Designing a minibinder against ester cyclase

The target is ester cyclase: MSEQNKATAKRLFDAWNARDLDVFDELMSADAIDHDPQNPFAEVHGPDGIKRLVQMYLAAFSDQRFLVNEQIAEGDFVTTRWTGTGTNDGEMMGMPATGKSAVVQGITINRFRDGKIVESWATWDTLGMMQQLGVVPSAHSATT

The starting binder is: MYEELLRLLEEVDEDAERKGGKKAFLRRMLRVNAREIFKEFSENANPEDLEEIFDFIREVLKG

A model of the two together, with the target as the first chain:
């Protein structure tokens, strides 16, 4: 059960990397809830909501990729620690492309029921992303 | 200075009900990361960094 859930959670990232969004329909309950506070589509439950989020990021970062660093499973939960990379070559919800690249780290927690994702939480370095893109100032950006 | 940064970040949070426009993503990002922004600039503050982040937040609030 835990090993199957870990594999399913990893397949979510693999599907994103492969741009194969239809796989999300297999991995997630139709009414799955995403609690990521940075997801502007969280009100759209299930795979359809996540597909909109993925499409937004892929439009903005056409070369975006995930590296799955670690996975830990306990009970019905899988935690995935990941590294995300990409070059901002497209518009993101009204924010013009910067042409800059970013490397960020994040953690996603998925809760499973009957082998499908029914809830998700995520936290990741969106501030660091925006600072690497040159959009948001950094306190450590001293020029020498 | 840090009270001004806190006030600006609170204003972004209050402005979160405004959900549209060109800077909607930036407002959401600032709201979600307000504690990290406050920590970074209060721990690593120099006047130039503080002025830069003030100007940025004010610009986001305009849009």
């Amino acid at each position: 059960m835990s090993e199957q859930n870990k594999a399913t959670a990893k397949r979510l990232f693999d599907a994103w990397n492969a741009r194969d969004l239809d796989v999300f329909d297999e991995l997630m309950s139709a009414d799955a809830i995403d609690h990521d506070p940075q997801n502007p589509f969280a009100e759209v439950h299930g795979p359809d909501g996540i597909k909109r989020l993925v499409q937004m990021y892929l439009a903005a970062f056409s070369d975006q990729r995930f590296l799955v660093n670690e996975q830990i499973a306990e009970g019905d939960f899988v935690t995935t620690r990941w590294t995300g990379t990409g070059t901002n070559d497209g518009e993101m919800m009204g924010m013009p492309a910067t042409g800059k690249s970013a490397v960020v780290q994040g953690i996603t927690i998925n809760r499973f029921r009957d082998g499908k994702i029914v809830e998700s939480w995520a936290t990741w370095d969106t501030l660091g992303m925006m600072q690497q893109l040159g959009v948001v100032p950094s306190a450590h950006s001293a020029t020498t | 200075m840090y009270e001004e940064l806190l006030r600006l970040l609170e204003e972004v949070d209050e402005d979160a009900e405004r959900k549209g426009g060109k800077k909607a993503f930036l407002r959401r990002m600032l709201r979600v990361n307000a504690r990290e922004i406050f920590k970074e600039f209060s721990e690593n503050a120099n006047p130039e960094d503080l002025e830069e982040i003030f100007d940025f937040i004010r610009e986001v609030l305009k849009g």

All structures here are computer models, and every effect on binding is predicted from them rather than measured.

Q: What happens when the binder takes L26->E and E40->M, both in its second helix?

A: The mutant is predicted to bind far worse, and no reliable complex emerges. Originally, L26 rests against the target's M95 and V135, while E40 hydrogen-bonds to target Q131 and the A139 backbone. A charge in a greasy patch could hurt, as could the loss of those bonds.

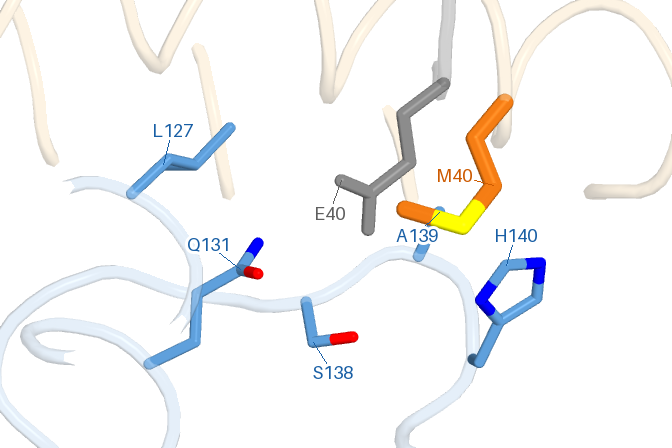
E40->M near target Q131 and A139, overlaid on the earlier pose, with the old side chain gray, the new one orange and target residues blue. These views use one predicted model apiece and draw its polar contacts as dashes; only those that persist from model to model count as bonds in the text.

Q: How about V32->L in the second helix with D49->E in the third?

A: The calculation favors this pair, which becomes the incumbent. Leucine keeps valine's contacts with target P37 and Q38. Glutamate stays against target A139 and, probably through its extra reach, hydrogen-bonds to the side chain and backbone of H140. Binder F25 also gains a backbone bond to target Q38. Either substitution could be responsible.

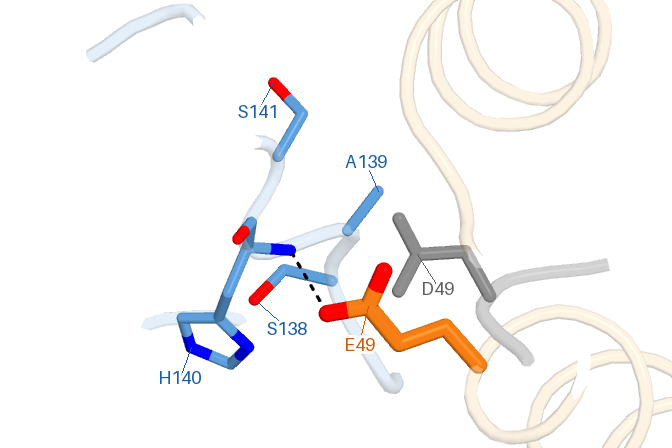
D49->E beside target A139 and H140.

Q: What do E40->Y and F56->L do together?

A: Predicted binding is much worse, so the incumbent stays. The mutant cannot be placed with confidence. Tyrosine may fail to replace glutamate's hydrogen bonds, and leucine may cover target V135, V136 and P137 less fully than the phenyl ring does.

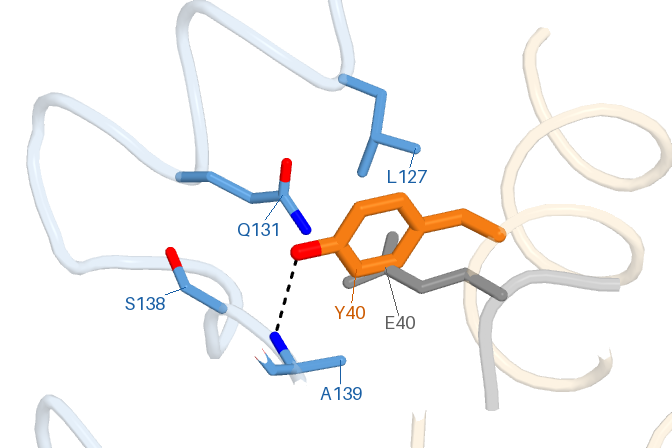
E40->Y near target Q131 and A139.

Q: And K22->N, in a binder loop, with E49->Y?

A: This mutant is strongly disfavored by the calculation and is dropped, its pose uncertain. In the incumbent, K22 touches target G94 and E49 bonds to target H140. A bulky ring may fit poorly beside that histidine, though the loop substitution could also matter.

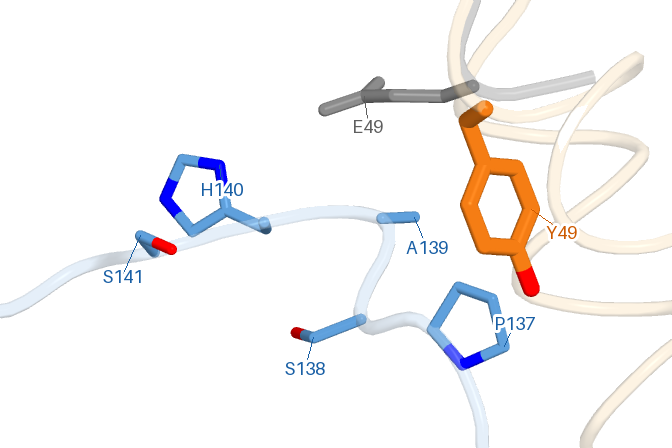
E49->Y beside target A139, H140 and S141.

Q: Where do M29->H and F56->T lead?

A: To far worse predicted binding, without a dependable pose, and neither is kept. Binder M29 lies against target T126, L127 and M130, and F56 covers the target's V135 to P137. Making both more polar plausibly costs too much hydrophobic contact at once.

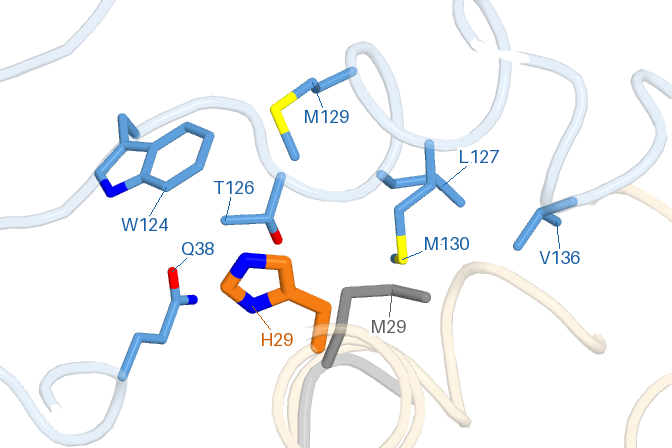
M29->H among target T126, L127 and M130.

Q: What follows from L32->V with F41->L?

A: The calculation disfavors it, and the incumbent holds. Valine touches target P37 but no longer Q38. The F41 ring spans target P137, S138 and A139, whereas leucine finds no lasting contact, suggesting that this loop needs a broad side chain.

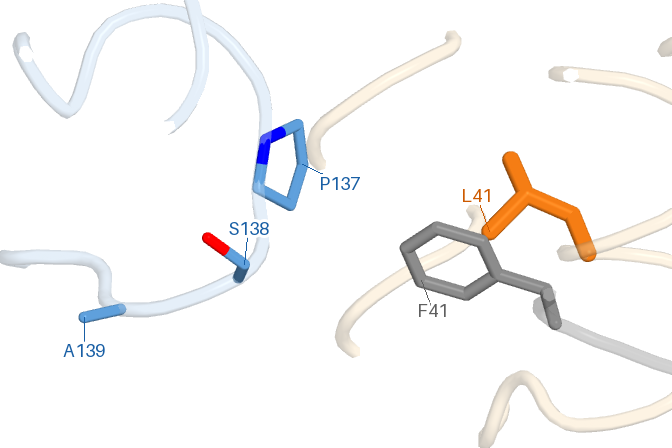
F41->L facing target P137, S138 and A139.

Q: What does F25->Y, in the second helix, do alone?

A: It is predicted to bind better and becomes the incumbent. The ring remains among target M92, M93, M95, M129 and M130, and the backbone still bonds to Q38. Tyrosine adds a hydrogen bond to target Y57. The likely benefit is a hydroxyl that finds a partner while the ring keeps its hydrophobic surroundings.

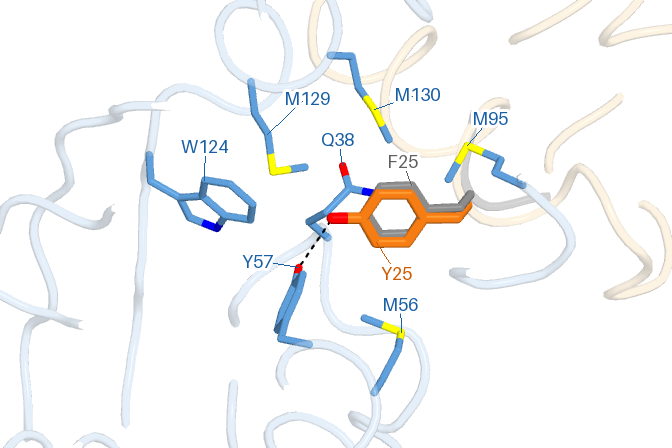
F25->Y among target Y57, M95, M129 and M130.

Q: And M29->L alone?

A: Binding is predicted to be far worse, so methionine stays. Leucine touches target Q38, T126 and M130, but loses L127 and the backbone bond to Q38. Binder Y25 also rearranges its bonding to Q38 and leaves target M95. In this setting, the branched side chain seems to shift how the helix sits.

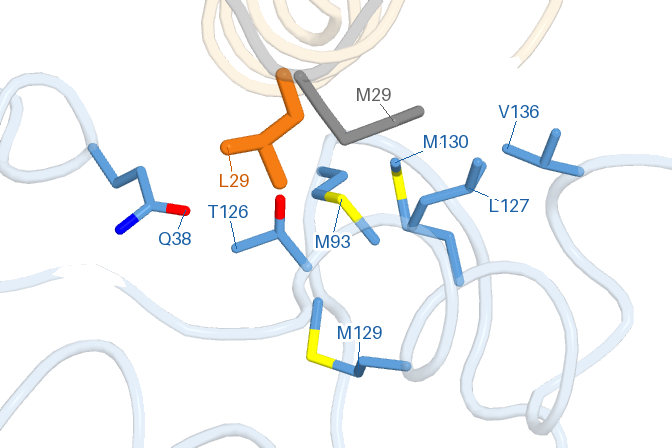
M29->L near target Q38, T126, L127 and M130.

Q: How does K22->E fare with M29->F?

A: Worse, by the calculation, and the pair is set aside. Binder position 22 only grazes the target either way. Phenylalanine keeps methionine's packing partners and reaches target V136, but the backbone bond to Q38 disappears, and binder L26 leaves target V135. The larger ring may crowd its neighbors.

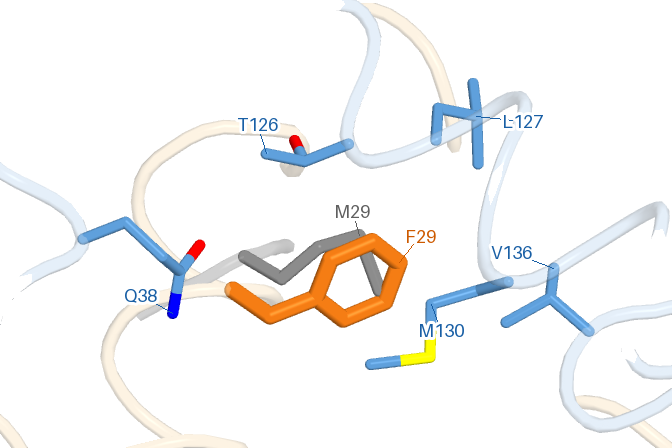
M29->F near target T126, M130 and V136.

Q: Suppose the binder takes I37->Q and E49->D?

A: The calculation strongly disfavors this mutant and yields no trustworthy pose, leaving the incumbent in place. Glutamine puts a polar group where I37 meets the target's hydrophobic L127, and the shorter aspartate may fall short of the target's H140 backbone.

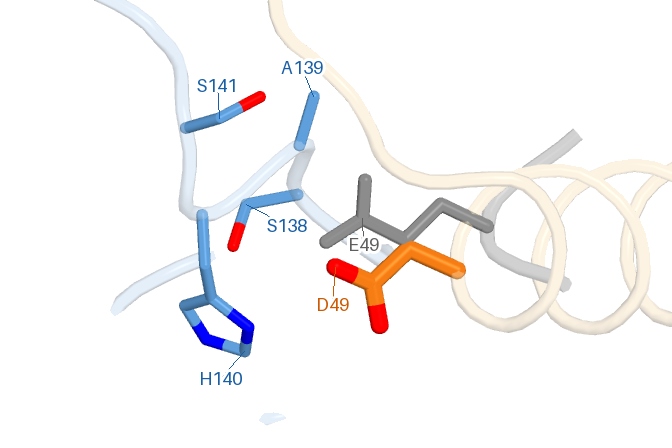
E49->D overlaid on the earlier pose, beside target A139 and H140.

Q: What about A45->S, in a binder loop, with E52->F in the third helix?

A: The mutant is predicted to bind much worse and is discarded. Beforehand, A45 only brushes target A139, and E52 leans on target P37's distant counterpart in the sequence, P137. Aromatic rings often suit proline, and without a reliable model of the complex, the contacts leave this loss unexplained.

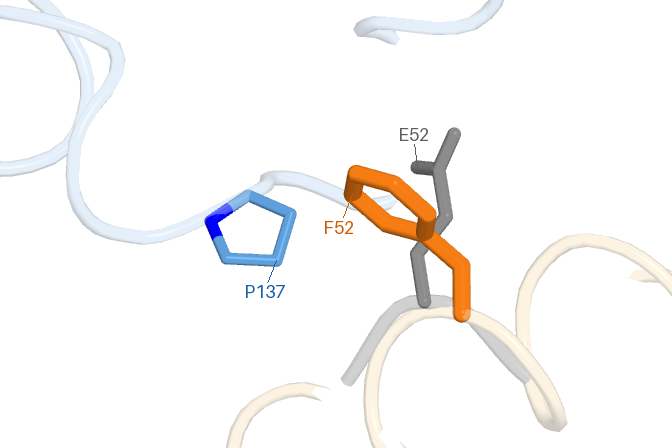
E52->F beside target P137.

Q: What comes of N33->Q with E40->Y?

A: Predicted binding falls steeply, no convincing pose is found, and the incumbent remains. Binder N33 hydrogen-bonds to target T126 and touches L127, so a longer amide may overshoot. Replacing E40 again removes the carboxylate that bonds to target Q131 and A139.

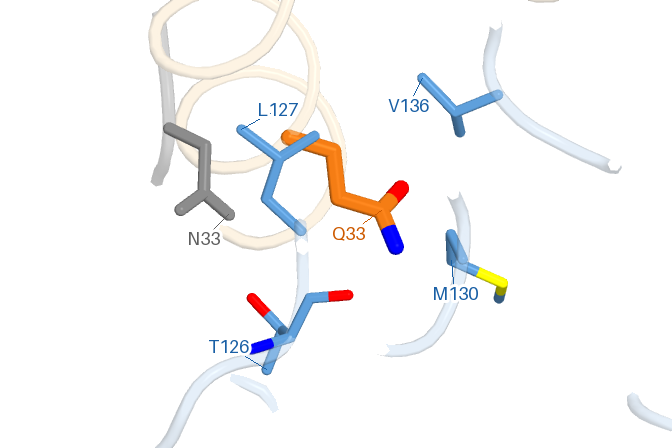
N33->Q overlaid on the earlier pose, near target T126 and L127.

Q: How do M29->Q and E49->Q compare with the incumbent?

A: Predicted binding is about the same, and neither is adopted. Q29 trades hydrophobic packing for hydrogen bonds to target Q38 and T126. Q49 keeps target A139 but loses the H140 bond. Binder Y25 loses its bond to target Y57, while E40 gains one to target S138. Gains and losses may cancel.

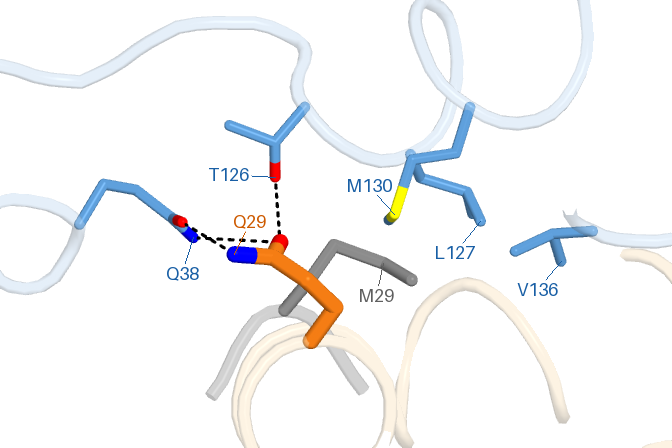
M29->Q near target Q38 and T126.

Q: What of D15->A, in the first helix, with I53->M in the third?

A: The pair is favored by the calculation and carried forward. Binder position 15 has no stable target contact before or after, and methionine meets target P137 just as isoleucine does. Binder R28 gains a hydrogen bond to the target's P37 backbone, but contacts at the substituted positions do not explain the improvement.

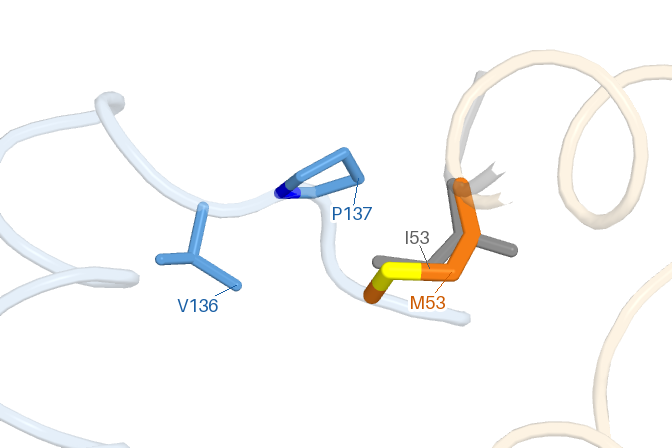
I53->M beside target V136 and P137.

Q: On this background, what does M29->L do alongside E36->D?

A: The mutant is predicted to bind better and takes over as incumbent. Here leucine preserves the backbone bond to target Q38 and the contacts with T126, L127 and M130. The shorter D36 nearly lets go of target L127, and binder L32 leaves Q38. Perhaps shortening residue 36 helps leucine settle, but A15 and M53 are also new since leucine was tried alone.

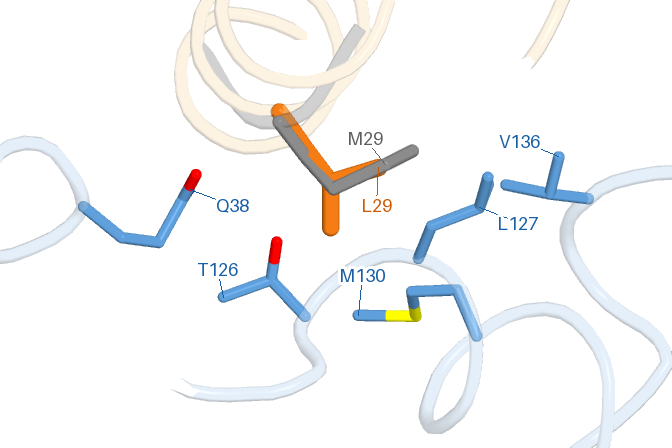
M29->L among target Q38, T126, L127 and M130.

Q: And L29->M with A45->N?

A: The calculation disfavors this heavily, and the incumbent stands. Methionine keeps leucine's packing partners but lacks the backbone bond to target Q38. N45 gives up alanine's light touch on target A139, S141 and T143. Binder Y25 and L26 lose target M95 and V135, respectively. Since methionine serves in earlier incumbents, it cannot simply be assigned the blame.

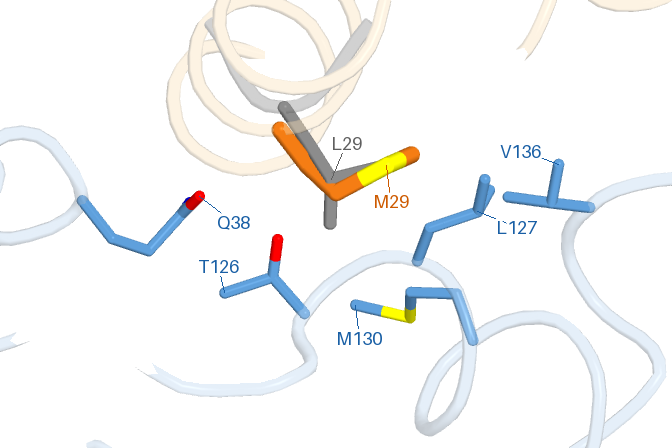
L29->M near target Q38, T126, L127 and M130.

The best design carries D15->A, F25->Y, M29->L, V32->L, E36->D, D49->E and I53->M, and is predicted to bind far better than the start, with a confidently modelled interface: MYEELLRLLEEVDEAAERKGGKKAYLRRLLRLNARDIFKEFSENANPEELEEMFDFIREVLKG

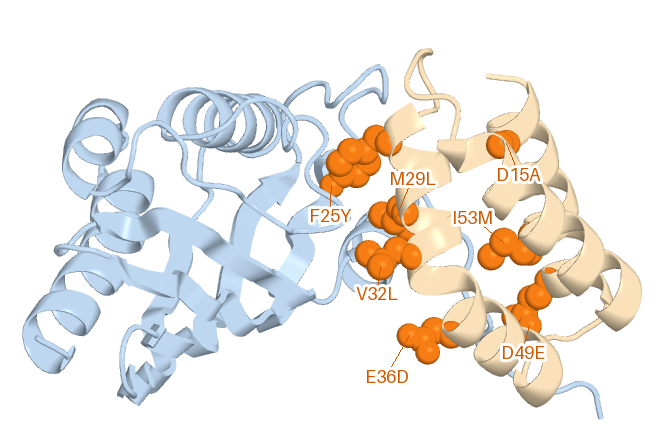
The whole final complex, with the target pale blue, the binder pale orange and side chains that differ from the start as orange spheres.

What does this target want from a binder? The predictions favor tyrosine at binder position 25, nestled among the target's methionines and bonded to Y57, the only gain traced to a single substitution. Around it, the favored binder has hydrophobic side chains at 26, 29, 32 and 37, with N33 bonding to target T126. Position 29 depends on context: leucine appears in a favored mutant where its backbone bond to target Q38 and its contact with L127 survive.

Along the target's V135 to H140 loop, the predictions favor binder rings at 41 and 56 and glutamates at 40 and 49, with E52 and M53 against target P137. They argue against replacing E40, shrinking those rings, or making positions 26 and 37 polar, although each of these warnings rests on paired substitutions.